Residue changes in a nanobody against a cyanobacterial coiled coil domain-containing protein

The target was a coiled coil domain-containing protein from Cyanophyceae, and the sequence used here may be only one domain of it. The binder was a nanobody of 113 residues. The modelled site lay along target helices, where nonpolar and aromatic residues (V27, L34, F92, W96, A100, L107) sat among polar and charged ones (Q30, Q37, E93, N97, Q101, D104, K108), with Q111 in a loop at the edge. The structures and the outcomes reported here were all computed, not measured in a laboratory.

Target sequence: MMSTQTSMTSQIKQKSVEQKQAYEAKVKAQFEQLNAQIDELKAKAKQAKAEAAVKYESALEELYARRDATQLKLEELQQAGEDAWMELQSGFEKAWNELAQSFDNALKKLQ

Starting nanobody: QVQLQESGGGLVQAGGSLRLSCAASGNISRILSMGWYRQAPGKEREFVAAILQDGTTLYADSVKGRFTISRDNAKNTVYLQMNSLKPEDTAVYYCASNAGFYWGQGTQVTVSS

Predicted starting complex, target first:
Amino acid sequence: MMSTQTSMTSQIKQKSVEQKQAYEAKVKAQFEQLNAQIDELKAKAKQAKAEAAVKYESALEELYARRDATQLKLEELQQAGEDAWMELQSGFEKAWNELAQSFDNALKKLQ
Amino acid sequence: QVQLQESGGGLVQAGGSLRLSCAASGNISRILSMGWYRQAPGKEREFVAAILQDGTTLYADSVKGRFTISRDNAKNTVYLQMNSLKPEDTAVYYCASNAGFYWGQGTQVTVSS
Repeated sequence: MMSTQTSMTSQIKQKSVEQKQAYEAKVKAQFEQLNAQIDELKAKAKQAKAEAAVKYESALEELYARRDATQLKLEELQQAGEDAWMELQSGFEKAWNELAQSFDNALKKLQ
Repeated sequence: QVQLQESGGGLVQAGGSLRLSCAASGNISRILSMGWYRQAPGKEREFVAAILQDGTTLYADSVKGRFTISRDNAKNTVYLQMNSLKPEDTAVYYCASNAGFYWGQGTQVTVSS
């Protein structure tokens, strides 16, 4: 009875750790991919004529601010323990959605 | 949670056409933009096309004029019509949303000479 309950509790904790690790690995990889796309966008904007580059400056500034905010949220999530990380999930995803909208806006201006 | 499921991949001769579909399910109110990326063997994943919330469409230079992205909001589905396919278009094609926060499993497209 107690041995079975202890084993089940250990298995539940191991699953929670595995869930956090899987989520972190996934969103970290996705964030690295988006960062690479942002770097390519910056390089394209830098190659634009100075006149065209002025049109993109505000959008790029917002994009980098959102990228930096999302990075901070990812770091908070990575440093959180098993008990706290799920609460930080929604804040990270909200920051990502704002970043995604800024990225889409910057893409649109460069087309 | 959002699930994205691709379909429509396959083997096609050069010059042929394929239409990919990506059906979204789950918490679809969380979906912002939707789009397509692709990854050929030994290469990095690259952007192909996107359709933004306001309906604006964006394309990679390598596919402009040949590929068309569209959306059916009633079905929560985006499509990629791929015409004039070349062997260089051979890749696994991934549906993605929210600038790559959600991803599908991928569908293989193989274009033979």

Residues are numbered sequentially along each chain, not by an antibody scheme. In the starting model, CDR1 of the binder offered R30, L32 and S33, CDR2 offered L52, D54, T56 and L58, and CDR3 offered N98, A99 and F101. Framework residues Y37 and W103 rested against target Q37 and Q30. This design served as the baseline.

The first mutant carried R30->S, S33->R, L58->I and A99->I. In the baseline, R30 formed a salt bridge with target E93, S33 hydrogen bonded to D104, L58 lay against L107, K108 and Q111, and A99 touched L34 and A100. The mutant scored below the baseline, which was kept. R33 gained a salt bridge with D104 and I99 reached F103 as well, but I58 kept only L107, and S30 had just a backbone hydrogen bond to N97. Losing the charge pair with E93 may have contributed.

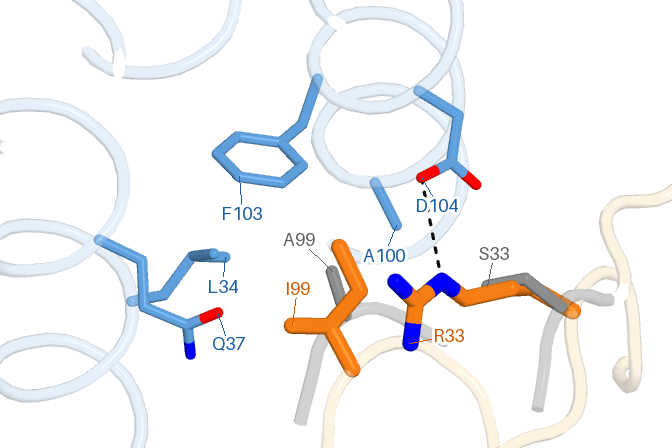
Close-up of A99->I and S33->R, with the old side chains in gray, the new ones in orange and target residues L34, Q37, A100, F103 and D104 in blue. Dashes in these pictures mark polar contacts in a single prediction; only those that persist from model to model count as bonds in the text.

The next mutant combined Q53->R, N98->W, G100->V and F101->Y. Q53 only grazed target Q101, and G100 made slight contact with Q30 and W96. N98 hydrogen bonded to N97 through its side chain and to W96 through its backbone, while F101 lay against V27, F92, E93 and W96 and made a backbone hydrogen bond to Q30. The mutant scored far below the baseline, which stood. Its predicted binding arrangement was too uncertain to read new contacts. Tryptophan cannot replace the amide of N98, one plausible factor among four mutations.

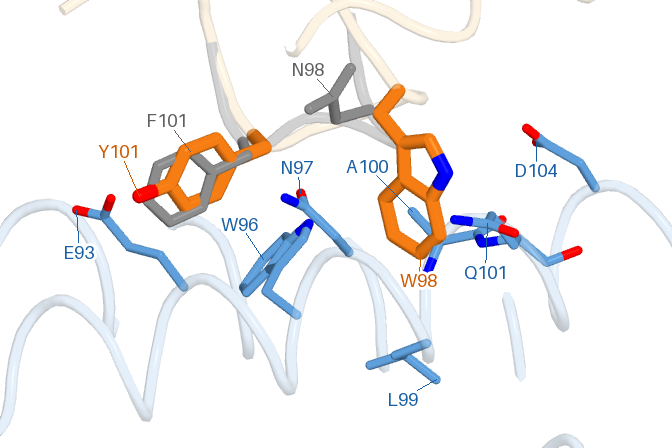
Close-up of N98->W and F101->Y, laid onto the earlier design's pose, near target residues E93, W96, N97, A100 and D104.

S33->R was then tested alone, replacing the small serine that hydrogen bonded to target D104. The mutant scored below the baseline, so serine stayed. R33 did form a salt bridge with D104, and binder D61 gained one with target K44, but L32 lost its contact with Q101. The long arginine may have disturbed its neighbors; an added charge pair was not enough.

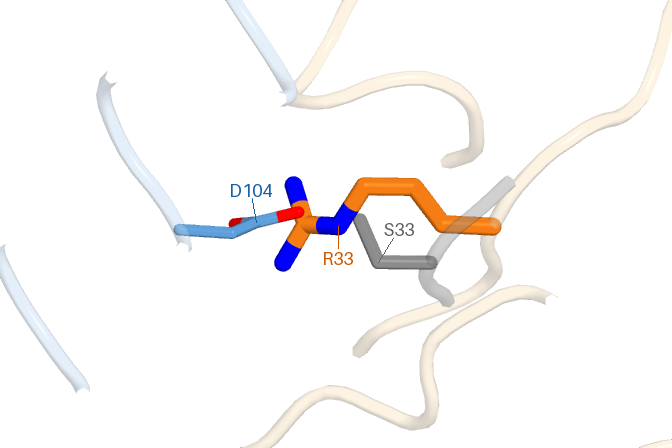
Close-up of S33->R beside target residue D104.

S33->P, L52->H and G100->L came together. S33 bonded to target D104, L52 lay against D104 and K108, and G100 sat lightly by Q30 and W96. This mutant scored far below the baseline, which was unchanged. The model gave no dependable placement at the site. Proline has no side-chain group to hydrogen bond with D104, which may have mattered, but the three effects cannot be separated.

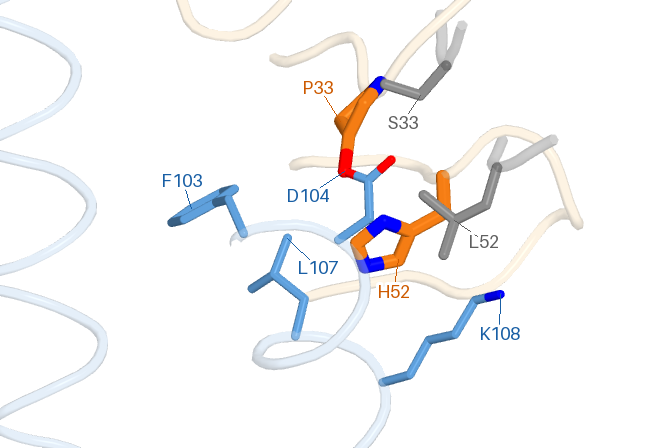
Close-up of L52->H and S33->P, with target residues F103, D104, L107 and K108.

Another mutant joined R30->A, T56->K, L58->F and N98->H. R30 paired with target E93, T56 rested on K108, L58 covered L107, K108 and Q111, and N98 bonded to W96 and N97. It scored far below the baseline, and none of its mutations was kept. No reliable contacts could be assigned. K56 would bring a positive charge toward the positive K108, a likely but unisolated handicap.

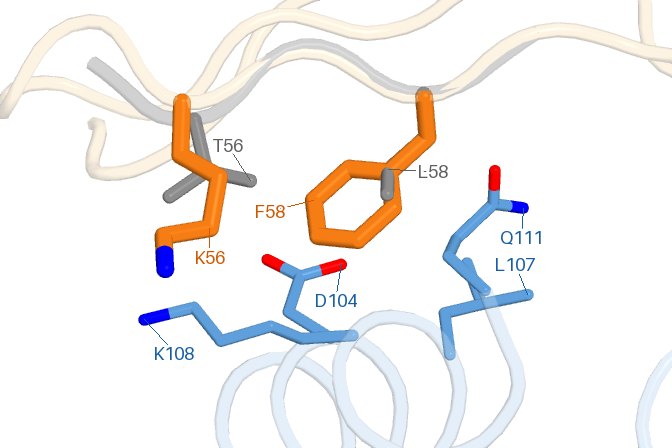
Close-up of L58->F and T56->K, laid onto the earlier design's pose, near target residues D104, L107, K108 and Q111.

N98->G was made alone, at the CDR3 position bonded to target N97 by its side chain and to W96 by its backbone. The mutant scored far below the baseline, and asparagine was retained. The predicted complex lost its confident arrangement. Glycine lacks the side-chain amide that reached N97, so that lost hydrogen bond is the likeliest reason.

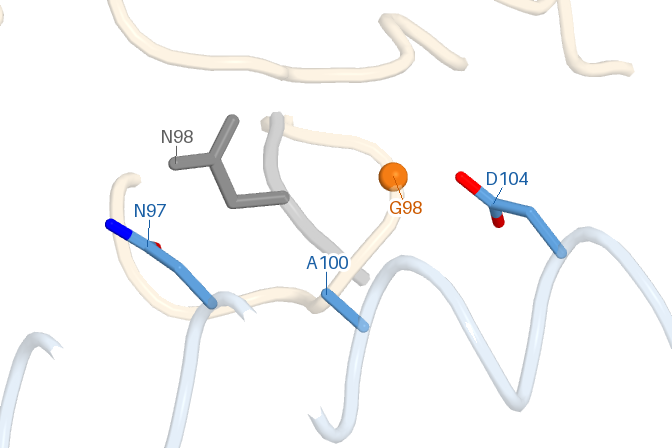
Close-up of N98->G, laid onto the earlier design's pose, with target residues N97, A100 and D104.

R30->I, L32->Y and A99->V followed as a set. R30 held target E93 by charge, L32 touched N97 and Q101, and A99 lay against L34 and A100. The mutant scored far below the baseline, which remained in place. Its position on the target was unresolved. Isoleucine cannot form a salt bridge with E93, a possible cause, though the other two mutations may share it.

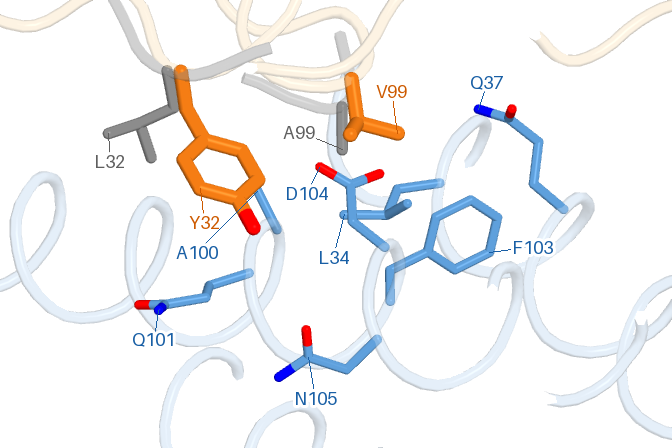
Close-up of A99->V and L32->Y, with target residues L34, Q37, A100, Q101, F103 and D104.

In the mutant with L32->N, L58->I and F101->R, three nonpolar residues were altered: L32 had touched target N97 and Q101, L58 had touched L107, K108 and Q111, and F101 had touched V27, F92, E93 and W96. It scored far below the baseline, so all three original residues stayed. The contacts could not be modelled with confidence. Arginine lacks the aromatic ring that met F92 and W96, which probably hurt, although the set does not prove it.

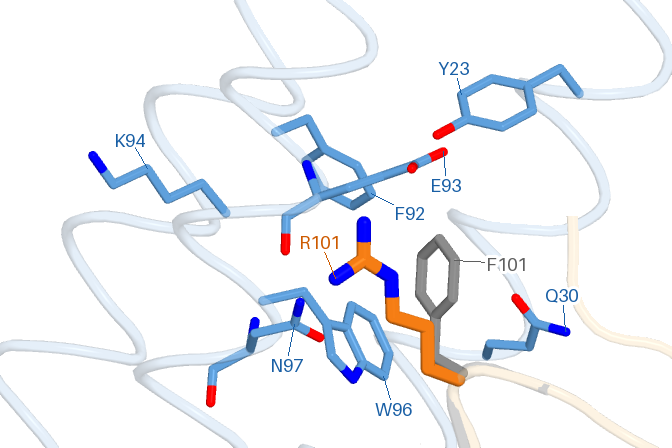
Close-up of F101->R, laid onto the earlier design's pose, near target residues Y23, Q30, F92, E93 and W96.

D54->G, T56->L, N98->Y and G100->D were combined next. D54 formed a salt bridge with target K108, which T56 also touched; N98 bonded to W96 and N97, and G100 lay close to Q30 and W96. The mutant scored far below the baseline, which carried on unaltered. No trustworthy interface emerged. Glycine at 54 removes the charge that balanced K108, one probable loss among several.

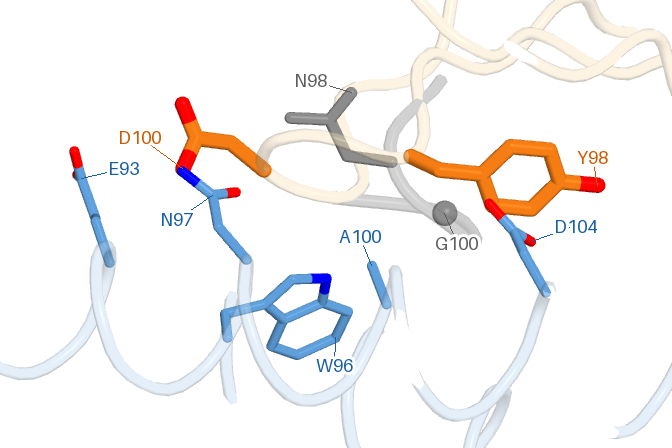
Close-up of N98->Y and G100->D, laid onto the earlier design's pose, with target residues E93, W96, N97, A100 and D104.

L32->Y, S33->N, Y59->S and A99->L made up the following mutant. L32 met target N97 and Q101, S33 bonded to D104, Y59 just reached Q111, and A99 sat on L34 and A100. It scored far below the baseline, which was kept. The modelled pose was again unreliable. Tyrosine and leucine both add bulk at contact positions and may have crowded the site, but no single mutation can be blamed.

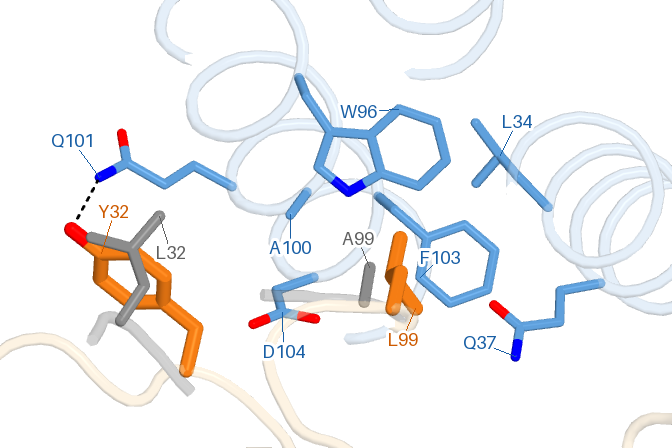
Close-up of A99->L and L32->Y, with target residues L34, Q37, W96, A100, Q101, F103 and D104.

L52->Q, Q53->L, L58->Y and N98->I were then tried together. L52 lay on target D104 and K108, Q53 slightly touched Q101, L58 covered L107, K108 and Q111, and N98 bonded to W96 and N97. The mutant scored far below the baseline, and nothing was carried forward. Its contacts were indeterminate. Isoleucine has no polar side-chain group to bond with N97, consistent with the result of N98->G alone.

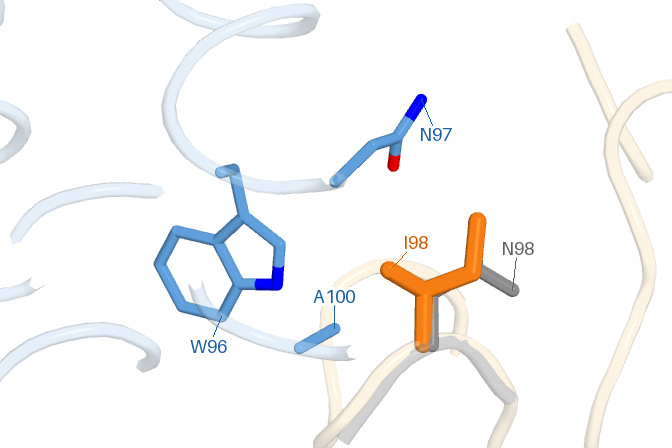
Close-up of N98->I, laid onto the earlier design's pose, near target residues W96, N97 and A100.

T56->D was a single mutation in CDR2, where threonine rested against target K108. The mutant scored above the baseline and replaced it, so D56 was carried forward. D56 kept the contact with K108 and added a salt bridge. The opposite charges offer a simple explanation.

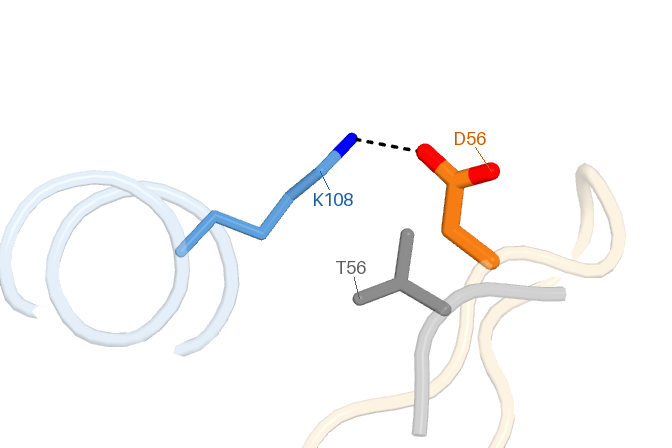
Close-up of T56->D beside target residue K108.

L52->I, Y59->N and A99->V were added to that design. L52 touched target D104 and K108, Y59 made a backbone hydrogen bond to Q111, and A99 met L34 and A100. The mutant scored above the baseline, and all three mutations joined D56 in the new one. V99 now met A100 and F103, I52 kept D104 only, N59 kept the backbone bond, and Q53 gained a hydrogen bond to Q101, while S33 lost its bond to D104. The extra nonpolar surface of valine may have helped, but the gain belongs to the set.

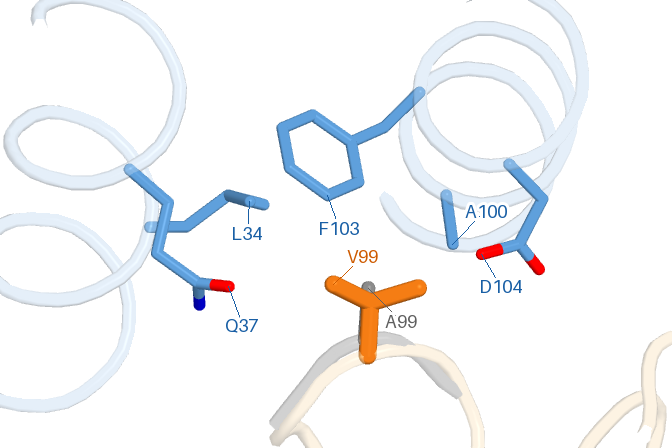
Close-up of A99->V, with target residues L34, Q37, A100, F103 and D104.

S29->D, S33->Q and D56->S came next. S29 had no lasting target contact, S33 now only brushed D104, and D56 held K108 by contact and charge. The mutant scored far below the baseline, which kept its own residues. Q33 lay against D104 and V99 reached L34, but S56 scarcely met K108, D54 lost its salt bridge there, and L58 let go of Q111. Weaker pairing with K108 may be part of the reason.

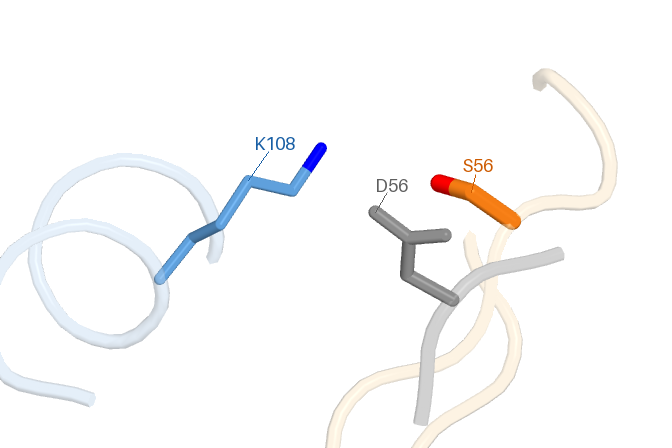
Close-up of D56->S beside target residue K108.

L58->Y, V99->R and Y102->F were introduced together. L58 covered target L107, K108 and Q111, V99 met A100 and F103, and Y102 lightly touched E93. The mutant scored below the baseline, which held. R99 gained a salt bridge with D104, and F102 changed little, but Y58 lost K108, F47 lost L107, D56 lost its packing against K108, and N59 lost its backbone bond to Q111. These scattered losses probably outweighed the new charge pair.

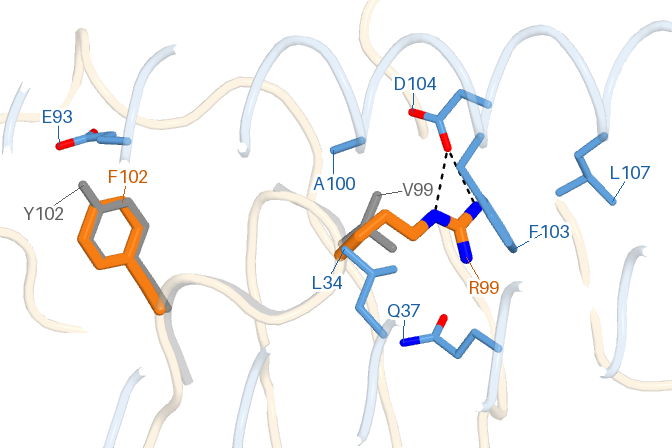
Close-up of V99->R and Y102->F, with target residues L34, Q37, E93, A100, F103, D104 and L107.

S29->D, S33->Q and D56->S returned, now with T57->L. The first three residues had the same roles as before, and T57 only skimmed target Q111. This mutant scored above the baseline, and all four mutations were carried forward. Q33 packed against D104 and hydrogen bonded to it, S56 did the same with K108, and I52 regained K108. T57->L was the sole difference from the earlier set, yet L57 made no steady target contact, so the contacts do not explain its benefit.

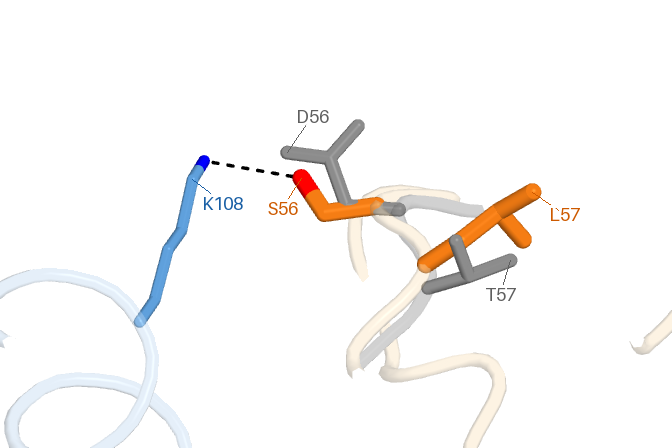
Close-up of D56->S and T57->L, with target residue K108.

D54->Y, G100->M and F101->T formed another mutant. D54 paired with target K108, G100 sat near Q30 and W96, and F101 lay against V27, F92, E93 and W96. It scored far below the baseline, which stayed as it was. The model could not settle on an interface. Threonine is smaller than phenylalanine and has no ring, so lost aromatic contact may be part of the cause.

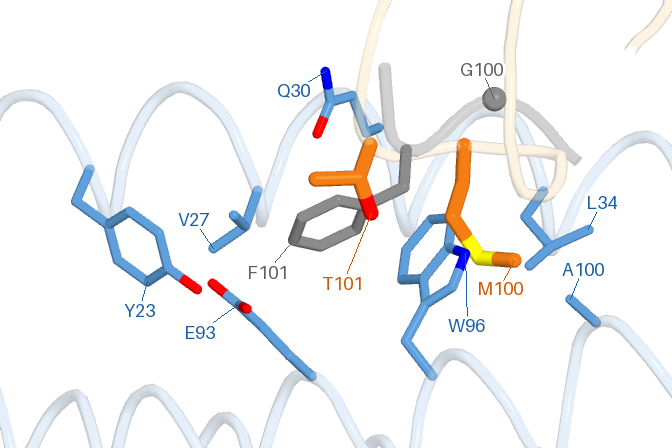
Close-up of F101->T and G100->M, laid onto the earlier design's pose, near target residues Y23, V27, Q30, L34, E93, W96 and A100.

The best design was therefore the one that added S29->D, S33->Q, D56->S and T57->L. Relative to the start, it carried S29->D, S33->Q, L52->I, T56->S, T57->L, Y59->N and A99->V. It scored far above the starting design, with a confidently predicted interface, though whether it binds in reality is unknown.

Final nanobody: QVQLQESGGGLVQAGGSLRLSCAASGNIDRILQMGWYRQAPGKEREFVAAIIQDGSLLNADSVKGRFTISRDNAKNTVYLQMNSLKPEDTAVYYCASNVGFYWGQGTQVTVSS

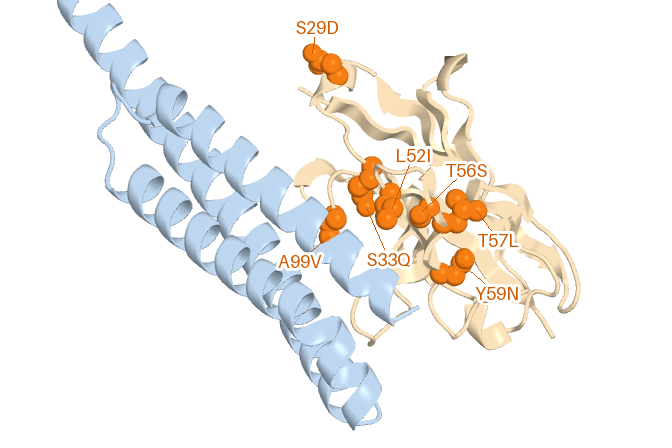
The whole final complex, with the target in pale blue, the binder in pale orange and the side chains that differ from the start as orange spheres.

For this target, the predictions favor keeping N98, whose amide side chain meets target N97; its removal alone was very costly. They also favor an aromatic F101 against V27, F92 and W96, a compact G100, a positive R30 facing E93 and a negative D54 facing K108, although replacements at these four were tested only in groups. Leucine at 58 suits L107, and every substitute came in a mutant that scored lower. At 99, valine fitted beside A100 and F103 in the best design, though it also appeared in one set that failed; isoleucine, leucine and arginine appeared only in sets that fell short. At 56, aspartate helped on its own and serine worked in the final combination; lysine, facing K108, is best avoided. At 33, glutamine was favored only alongside T57->L, and arginine alone scored lower despite its salt bridge with D104. The broader lesson is to match charge and shape together: a new salt bridge may be worth little if neighboring contacts are lost.